Mutating a nanobody against a putative quinol monooxygenase

The target is a putative quinol monooxygenase from Pseudomonadota: MKNFAVVATIKIELGDRAEYVSALQAHALRCSETEPGTLEFRILVPQDDPNTVMLYELYSSAEAFQAHLEGASIAQMRAETSRFKTNLSGIICEQAN

The starting nanobody, numbered sequentially along its chain, is: QVQLQESGGGLVQAGGSLRLSCAASGTEQSISEIGWYRQAPGKERELVASINKKGRIYYADSVKGRFTISRDNAKNTVYLQMNSLKPEDTAVYYCAVEYLYNKGRILLEEYWGQGTQVTVSS

Predicted starting complex, target first:
């Protein structure tokens, strides 16, 4: 079985992270309730880098990832967080275990 | 490298119209989502309108009914038609795009243009 994983890094301005993480937590909950192809969405907060949030995301397929990108929850997340200056990059991985 | 070029800003009287364009170059991949944002002096940046690859559209309440977003996937270009402009629409308008890149590493990156000034006089 090949699950589709994303490891993402979000750069954010100093002082904004706590509020941004709260929006991410709400987004993750909505995904767990409405997106059966979004299997995991973990939010990681680096201990020594206050300008960074990292994500581990797991999808049942590339199509499930695309559905997440085009879904209602991420659209809501983008609108709620539009005031934050962020830069997101991610790497798509295969889950090896 | 992805490059974004906004155009179509300028000075217009209240009630007038402008059409903003955002052209993306430097990539062969289709744009997964593009949004228009604006920031007025002393105010927070806000999302004005966005459109995704399947055509799902968002508008901020302050512009709904007056602004129309559209995209031409063949030209990698997104437009914002701005009608019935008001002085409170005065801002720098930015486009932002997201790409999926596939060369052994896939990047999900947001890219921003330099902005185009829209000024609406009363």
């Amino acid at each position: 079985m090949k699950n589709f994983a994303v490891v993402a890094t979000i750069k954010i301005e100093l002082g904004d992270r706590a509020e941004y993480v709260s929006a991410l937590q709400a987004h993750a909950l909505r995904c767990s309730e409405t997106e059966p192809g979004t299997l995991e969405f973990r939010i990681l907060v680096p201990q020594d880098d206050p300008n960074t949030v990292m994500l581990y995301e797991l999808y049942s397929s590339a199509e499930a990832f695309q559905a997440h990108l085009e879904g209602a929850s991420i659209a809501q997340m983008r609108a709620e967080t539009s005031r934050f200056k962020t830069n997101l990059s991610g790497i798509i991985c295969e889950q090896a275990n | 490298q992805v490059q974004l070029q906004e155009s179509g800003g300028g000075l217009v009287q209240a009630g007038g119209s402008l059409r903003l364009s955002c052209a993306a170059s430097g990539t062969e991949q289709s744009i997964s989502e593009i949004g228009w944002y604006r920031q007025a002096p002393g105010k927070e940046r806000e999302l004005v309108a966005s459109i995704n690859k399947k055509g799902r559209i968002y508008y901020a309440d302050s512009v709904k009914g007056r602004f129309t977003i559209s995209r031409d996937n063949a030209k990698n270009t997104v437009y914002l038609q701005m009608n019935s402009l008001k002085p409170e629409d005065t801002a720098v308008y930015y486009c932002a795009v997201e790409y999926l890149y596939n060369k052994g590493r896939i990047l999900l990156e947001e890219y921003w243009g330099q902005g185009t000034q829209v000024t609406v006089s009363s």

All structures and binding changes here are computed predictions, not laboratory measurements.

1. Can the R56Y/Y58E/I106V/L108Y mutant out-bind the starting design? No, it is predicted to fall short. The mutations remove a positive charge and add a negative one in CDR2, and resize two hydrophobic CDR3 residues. Neither design can be placed reliably on the target, so contacts cannot explain the loss.

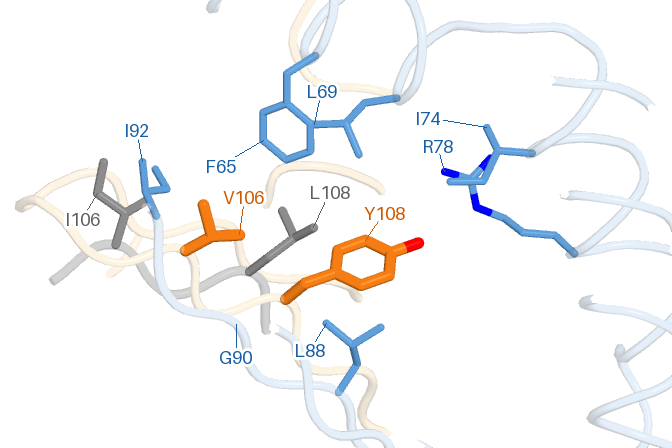
L108Y and I106V near target Phe65, Leu88 and Ile92, with old side chains gray, new ones orange and target residues blue. In every panel, a dashed line is a polar contact in that particular model; the discussion ignores those that don't recur across predictions.

2. Can E110D be regarded as beneficial for engaging the target? No, it is predicted to be inconsequential. This CDR3 side chain keeps its charge but loses one carbon, and Asp110 finds no lasting partner on the target. The starting design remains the running best.

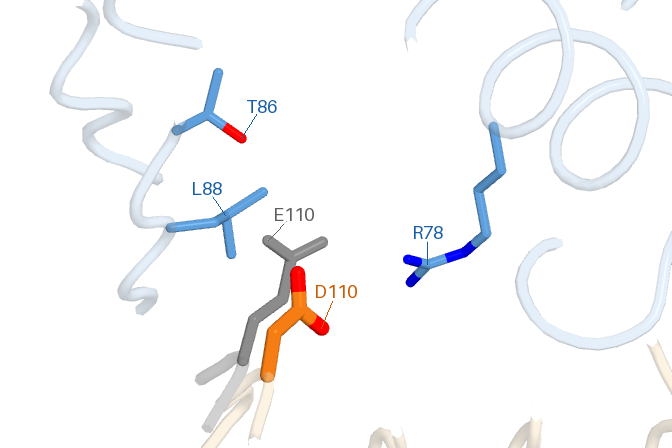
E110D near target Arg78, Thr86 and Leu88.

3. Does I106Q/L108T/E109L/E110Q render the binder less effective? Yes, predicted binding is weaker. Two hydrophobic CDR3 side chains turn polar and two acidic ones lose their charge. The binding geometry is uncertain both before and after, so the cause stays open.

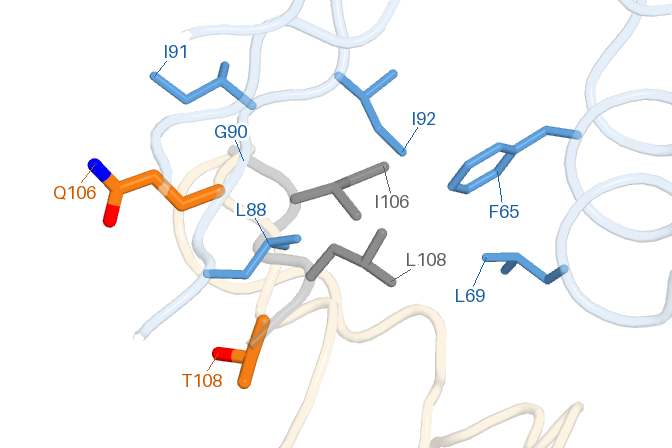
L108T and I106Q near target Phe65, Leu88 and Ile92.

4. Does L107T/L108F damage the interface? No, predicted binding holds about level. One CDR3 leucine becomes small and polar and its neighbor aromatic, but the nanobody still has no well-defined position on the target. The pair is not kept.

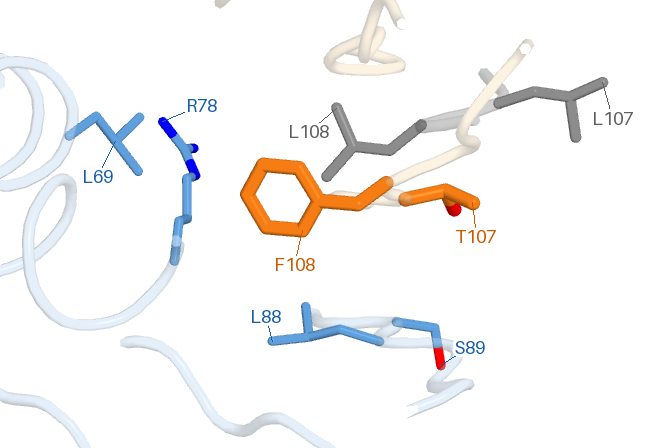
L108F and L107T near target Leu69, Leu88 and Ser89, with the old binder laid onto the new pose.

5. Does the R56N/L108D mutant bind less well than the running best? Yes, less well in the prediction. CDR2 loses a positive charge and CDR3 trades a leucine for an acid. Burying a carboxylate is generally costly, but without a trustworthy pose that explanation is only a guess.

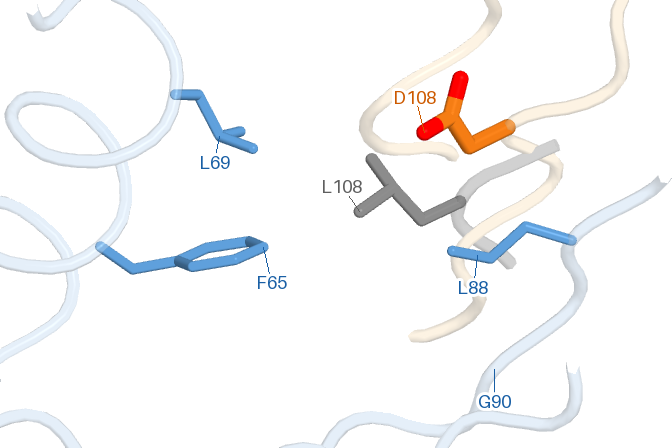
L108D near target Phe65, Leu69 and Leu88.

6. Is the L108F mutant worse at binding than the running best? No, it is computed to be about equivalent. Taken alone, a larger hydrophobic side chain at this CDR3 position neither settles the pose nor carries an evident cost. Leu108 stays.

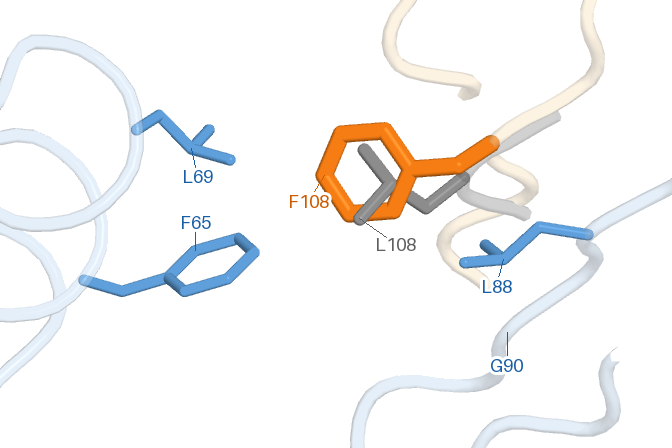
L108F near target Phe65, Leu69 and Leu88.

7. Can the K54Y/R56N/R105L/E109F mutant out-bind the running best? No, it falls short in the model. Four charged residues across CDR2 and CDR3 become neutral, three of them largely hydrophobic. No dependable contacts emerge to explain the decline, and the starting design stands.

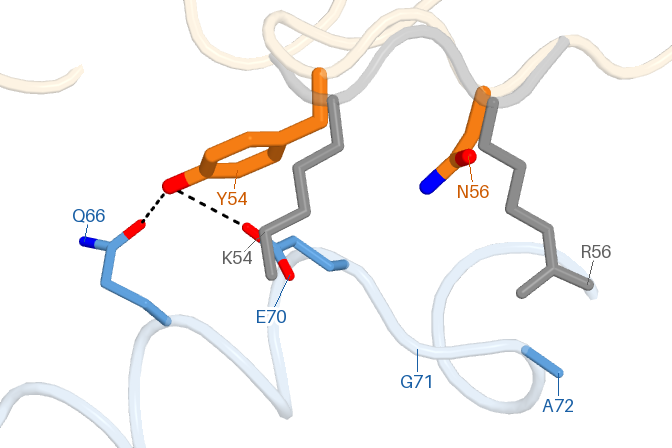
K54Y and R56N near target Gln66, Glu70 and Ala72.

8. Can K53R/R56W/R105N/L107T be regarded as beneficial? No, its predicted effect is negligible. Contacts do become discernible: in CDR2, Arg53 forms a salt bridge with target Glu70 and Trp56 grazes target Ala72. In CDR3, Thr107 brushes target Gly90, while Asn105 has no consistent partner. The set is not carried forward.

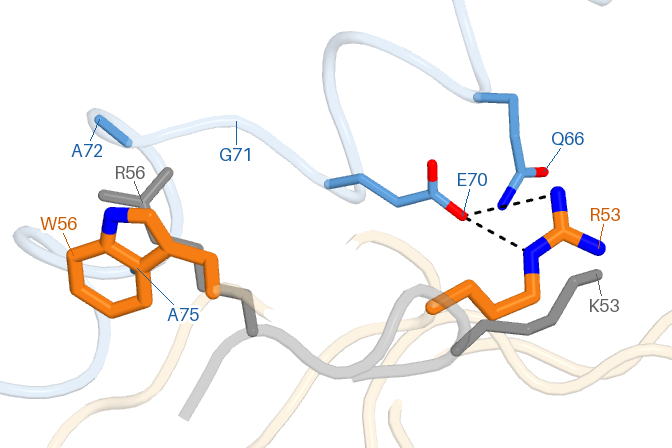
R56W and K53R near target Gln66, Glu70 and Ala72.

9. Does K53R alone render the binder less effective? No, it is predicted to be more effective, and becomes the running best. Where Lys53 had no definable contacts, Arg53 forms a salt bridge with Glu70 on a target helix. Arginine's longer reach and broad guanidinium group plausibly help anchor CDR2. The other three mutations of the previous mutant apparently cancel this benefit between them.

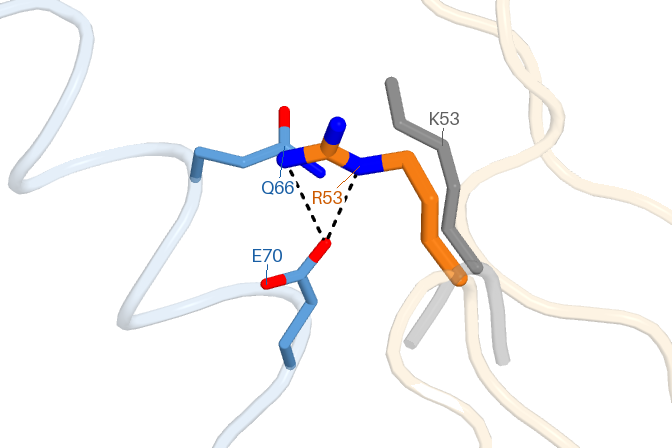
K53R near target Gln66 and Glu70.

10. Does Y58F/L107F damage the interface? Yes, predicted binding suffers. In the running best, Tyr58 of CDR2 rests against target Ala79 and Leu107 of CDR3 against target Ile91. With both changed to phenylalanine, the pose becomes uncertain again. The missing hydroxyl at 58 or the added bulk at 107 could be responsible.

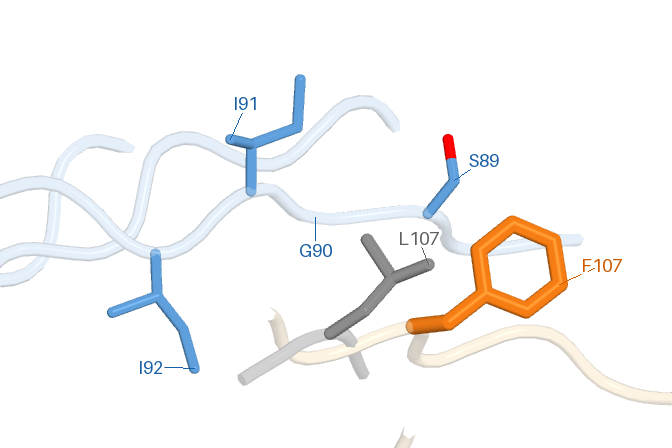
L107F near target Ser89, Gly90 and Ile91.

11. Does the S32A/R53L/Y58R/L108F mutant bind less well than the running best? Yes, far less well by prediction. Ser32 in CDR1 has no regular contact to lose, but the other three do. Arg53 pairs with target Glu70, Tyr58 lies against target Ala79, and Leu108 meets target Phe65 while its backbone hydrogen-bonds to that of target Gly90. The mutant has no settled pose. Leucine cannot make the salt bridge, a plausible contributor, though no mutation is isolated here.

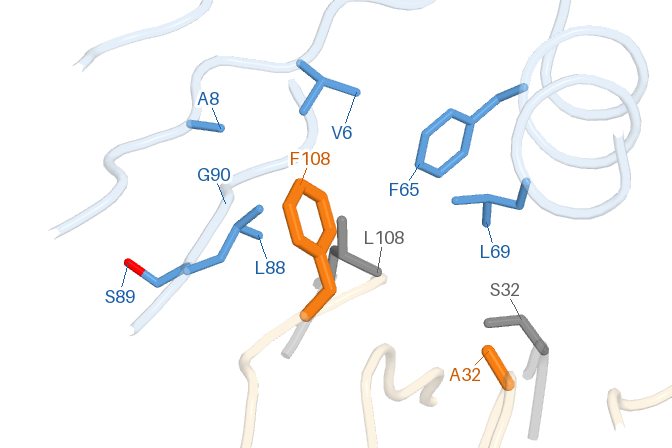
L108F and S32A near target Phe65, Leu69 and Leu88.

12. Is the R56Y/I106V mutant worse at binding than the running best? Yes, it is modelled as worse. Beforehand, Arg56 only skims target Glu70, while Ile106 leans on target Ile92 and shares a backbone hydrogen bond with it. Afterwards the placement is unreliable. Valine can make the same backbone bond, so the contacts offer no clear reason. The K53R design remains the running best.

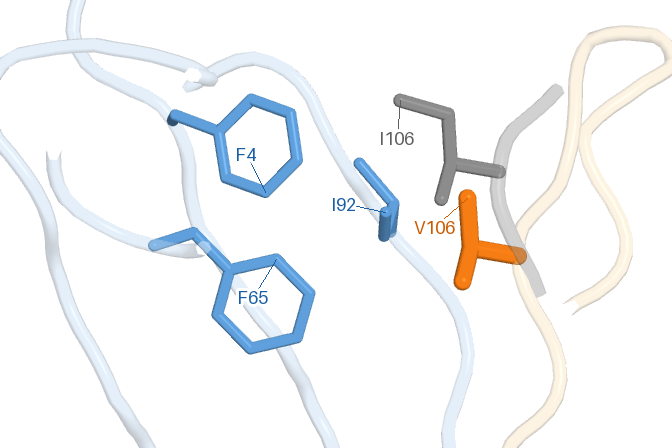
I106V near target Phe4, Phe65 and Ile92.

13. Can the I106G/E110D mutant out-bind the running best? Yes, by a large predicted margin, and both mutations are kept. Gly106 gives up isoleucine's packing and backbone bond with target Ile92 and just grazes target Gly90. Asp110 touches target Leu88 more lightly than Glu110 did. Elsewhere, binder Tyr99 gains contact with target Leu88 and binder Lys54 loses contact with target Glu70.

These mostly thinner contacts do not explain the gain, although glycine's flexibility may let CDR3 settle better along the target strand. E110D was neutral alone, but in the starting design, so the credit cannot be assigned.

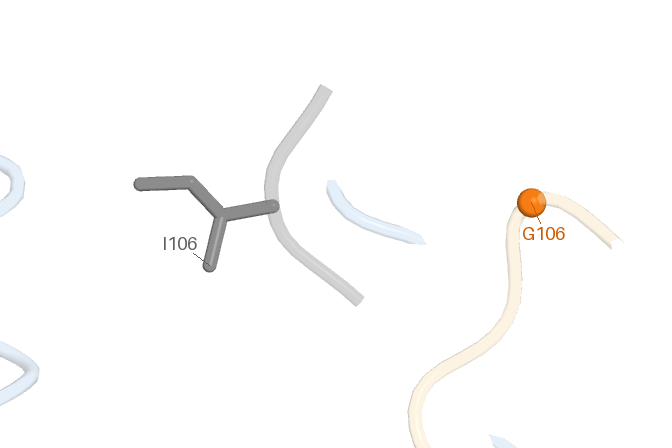
I106G, with the old binder laid onto the new pose and no target residue close enough to draw.

14. Can E33I/N52T/K54L/E98L be regarded as beneficial? Yes, it is predicted to be beneficial, and all four are carried forward. Glu33 in CDR1 and Glu98 in CDR3 give up salt bridges to target Arg78. Ile33 and Leu98 still lie against that arginine, and Ile33 also reaches target Leu69, suggesting that nonpolar contact can replace charge pairing here.

In CDR2, Asn52 bonded to the backbone of target Glu70; Thr52 both hydrogen-bonds to that residue and nestles against it. Leu54 turns lysine's glancing touch on the same glutamate into packing and a hydrogen bond from its own backbone. This closer fit may offset the loss of binder Arg53's salt bridge.

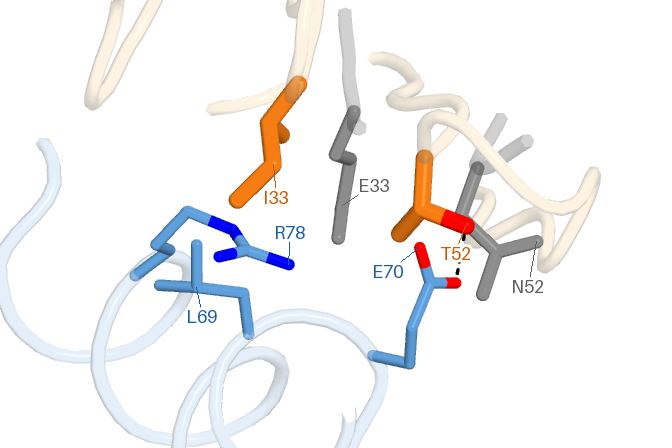
E33I and N52T near target Leu69, Glu70 and Arg78.

15. Does T52I/Y99L/Y101I/L107E render the binder less effective? Yes, less effective in the prediction, so it is dropped. Ile52 lacks the hydroxyl to bond with target Glu70 and sits against target Gly71, Ala72 and Ala75 instead. In CDR3, Leu99 loses tyrosine's contacts with target Leu69, Ile74 and Leu88, and Ile101 loses tyrosine's contact with target Ile92. Glu107 only brushes target Gly90, where leucine brushed Ser89 through Ile91.

The pose shifts. Binder Ile34 and Arg53 find new contacts, but binder Ile33 leaves target Leu69 and Arg78, and framework Leu47 loses its backbone bond to target Ser82. The rearrangement may matter more than any single lost contact.

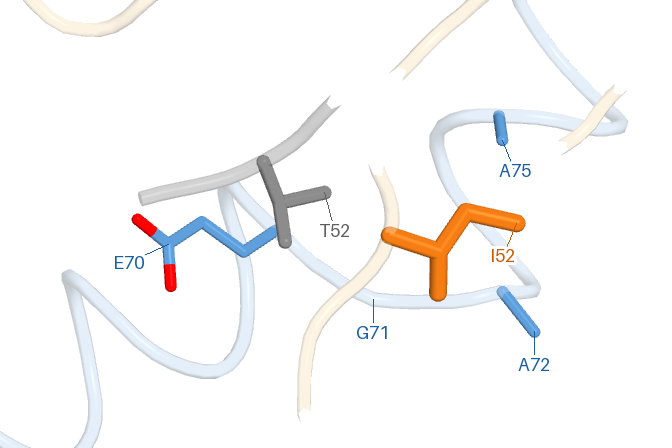
T52I near target Glu70, Ala72 and Ala75, with the old binder laid onto the new pose.

16. Does R53S/L54F/R56G/Y101I damage the interface? Yes, predicted binding suffers greatly, and the running best is unchanged. Ser53 keeps a backbone bond to target Glu70 but loses arginine's packing against target Gln66. Gly56 gives up contact with target Ala72 and scarcely reaches Glu70. Yet Phe54 adds target Gln66 to leucine's contacts, Ile101 adds target Phe65 to tyrosine's, and binder Arg45 and Asp110 gain backbone bonds. Stripping two CDR2 arginines may be costly, but the contacts do not account for so large a drop.

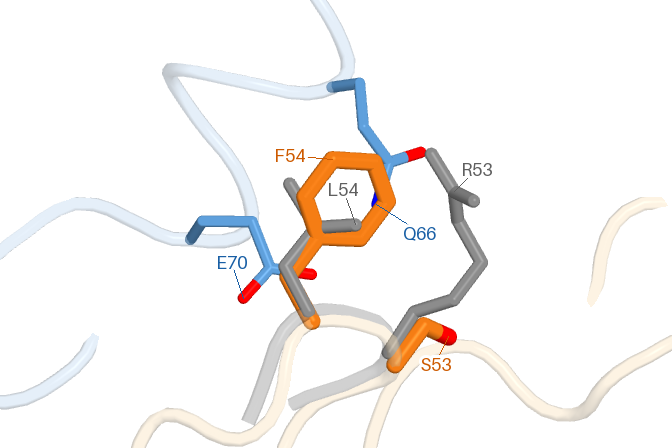
L54F and R53S near target Gln66 and Glu70.

17. Does the S32E/R56N/Y99V/L107T mutant bind less well than the running best? No, it is predicted to bind better, and takes over as the running best. Where Ser32 just touched target Leu69, the longer Glu32 lies against it and hydrogen-bonds to target Gln66. Asn56 exchanges arginine's contact with target Ala72 for a hydrogen bond to target Glu70. Val99 sheds tyrosine's contacts, and Thr107 keeps only a faint touch on target Gly90.

Elsewhere, binder Leu100 meets target Ile92 and binder Asp110 hydrogen-bonds to target Asn87, while Ile33 loses target Leu69 and Leu98 loses target Arg78. The new polar bonds plausibly outweigh the lost packing. R56N also appeared in two losing mutants, so its value may depend on its company.

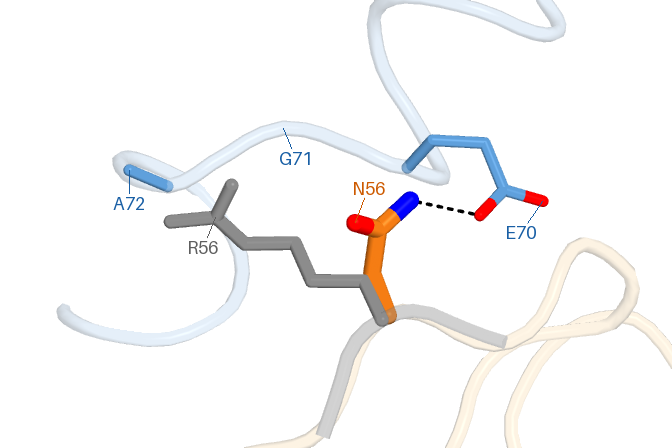
R56N near target Glu70, Gly71 and Ala72.

18. Is the R53N/N56G/R105Y/D110H mutant worse at binding than the running best? Yes, it is predicted to be far worse, and is not kept. The shorter Asn53 loses arginine's hydrogen bond to target Gln66, and Gly56 loses asparagine's bond to target Glu70. Position 105 has no stable contact either way. His110 keeps the backbone pairing and packing with target Leu88, but loses aspartate's additional bond to that backbone and its hold on target Asn87. Binder Leu108 also slips off target Leu88. Weakening the polar anchors of both loops at once probably explains the fall.

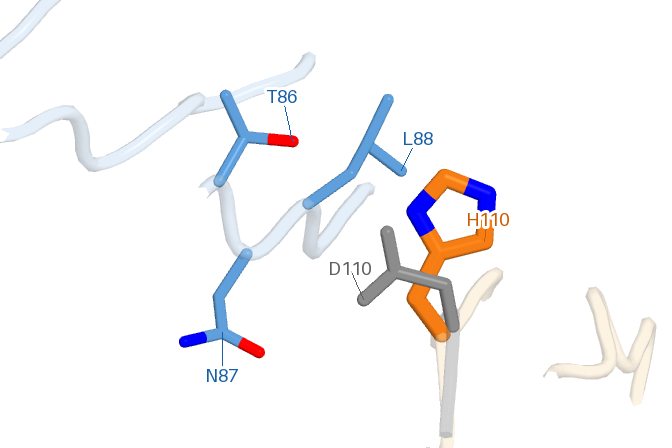
D110H near target Thr86, Asn87 and Leu88.

The best design overall is mutant 17, which combines S32E, E33I, N52T, K53R, K54L, R56N, E98L, Y99V, I106G, L107T and E110D. It has a confidently modelled interface and is predicted to bind far better than the start: QVQLQESGGGLVQAGGSLRLSCAASGTEQSIEIIGWYRQAPGKERELVASITRLGNIYYADSVKGRFTISRDNAKNTVYLQMNSLKPEDTAVYYCAVLVLYNKGRGTLEDYWGQGTQVTVSS

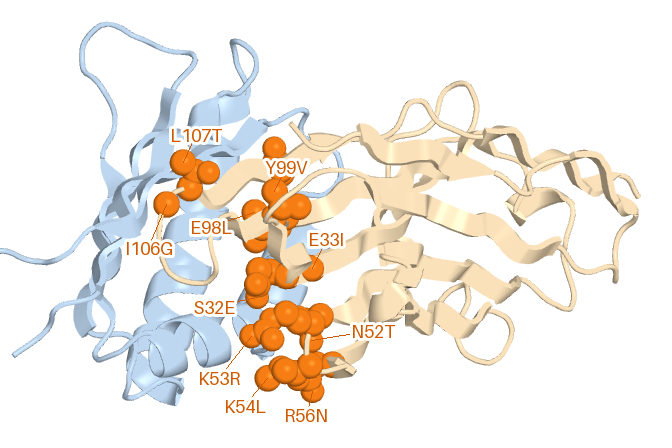
The final complex, with the target pale blue, the binder pale orange and side chains that differ from the start as orange spheres.

The predictions favor a binder that grips both the target's helical face and its strand from Asn87 to Ile92. On the helical side, target Glu70 takes hydrogen bonds from binder Thr52, Asn56 and the Leu54 backbone, while target Gln66 pairs with the long polar side chains of Glu32 and Arg53. Target Arg78 and Ala79 accept nonpolar contact from binder Ile33, Leu47 and Tyr58. Framework Tyr37, Glu44, Arg45 and Leu47 hold the target loop from Ser82 to Phe84.

Along the strand, the predictions favor backbone pairing of binder Gly106, Leu108 and Asp110 with target Ile92, Gly90 and Leu88, respectively. The preferred side chains are glycine at 106, a short acid at 110 to reach target Asn87, and leucines at 108 and 100 to cover target Phe65, Leu88 and Ile92.

They disfavor replacing Arg53 with a shorter residue, putting glycine at 56, removing the hydroxyl at 52, changing Tyr58 or Tyr101, and making 108 polar. Only K53R improves predicted binding on its own; the other preferences are inferred from mutations made in groups.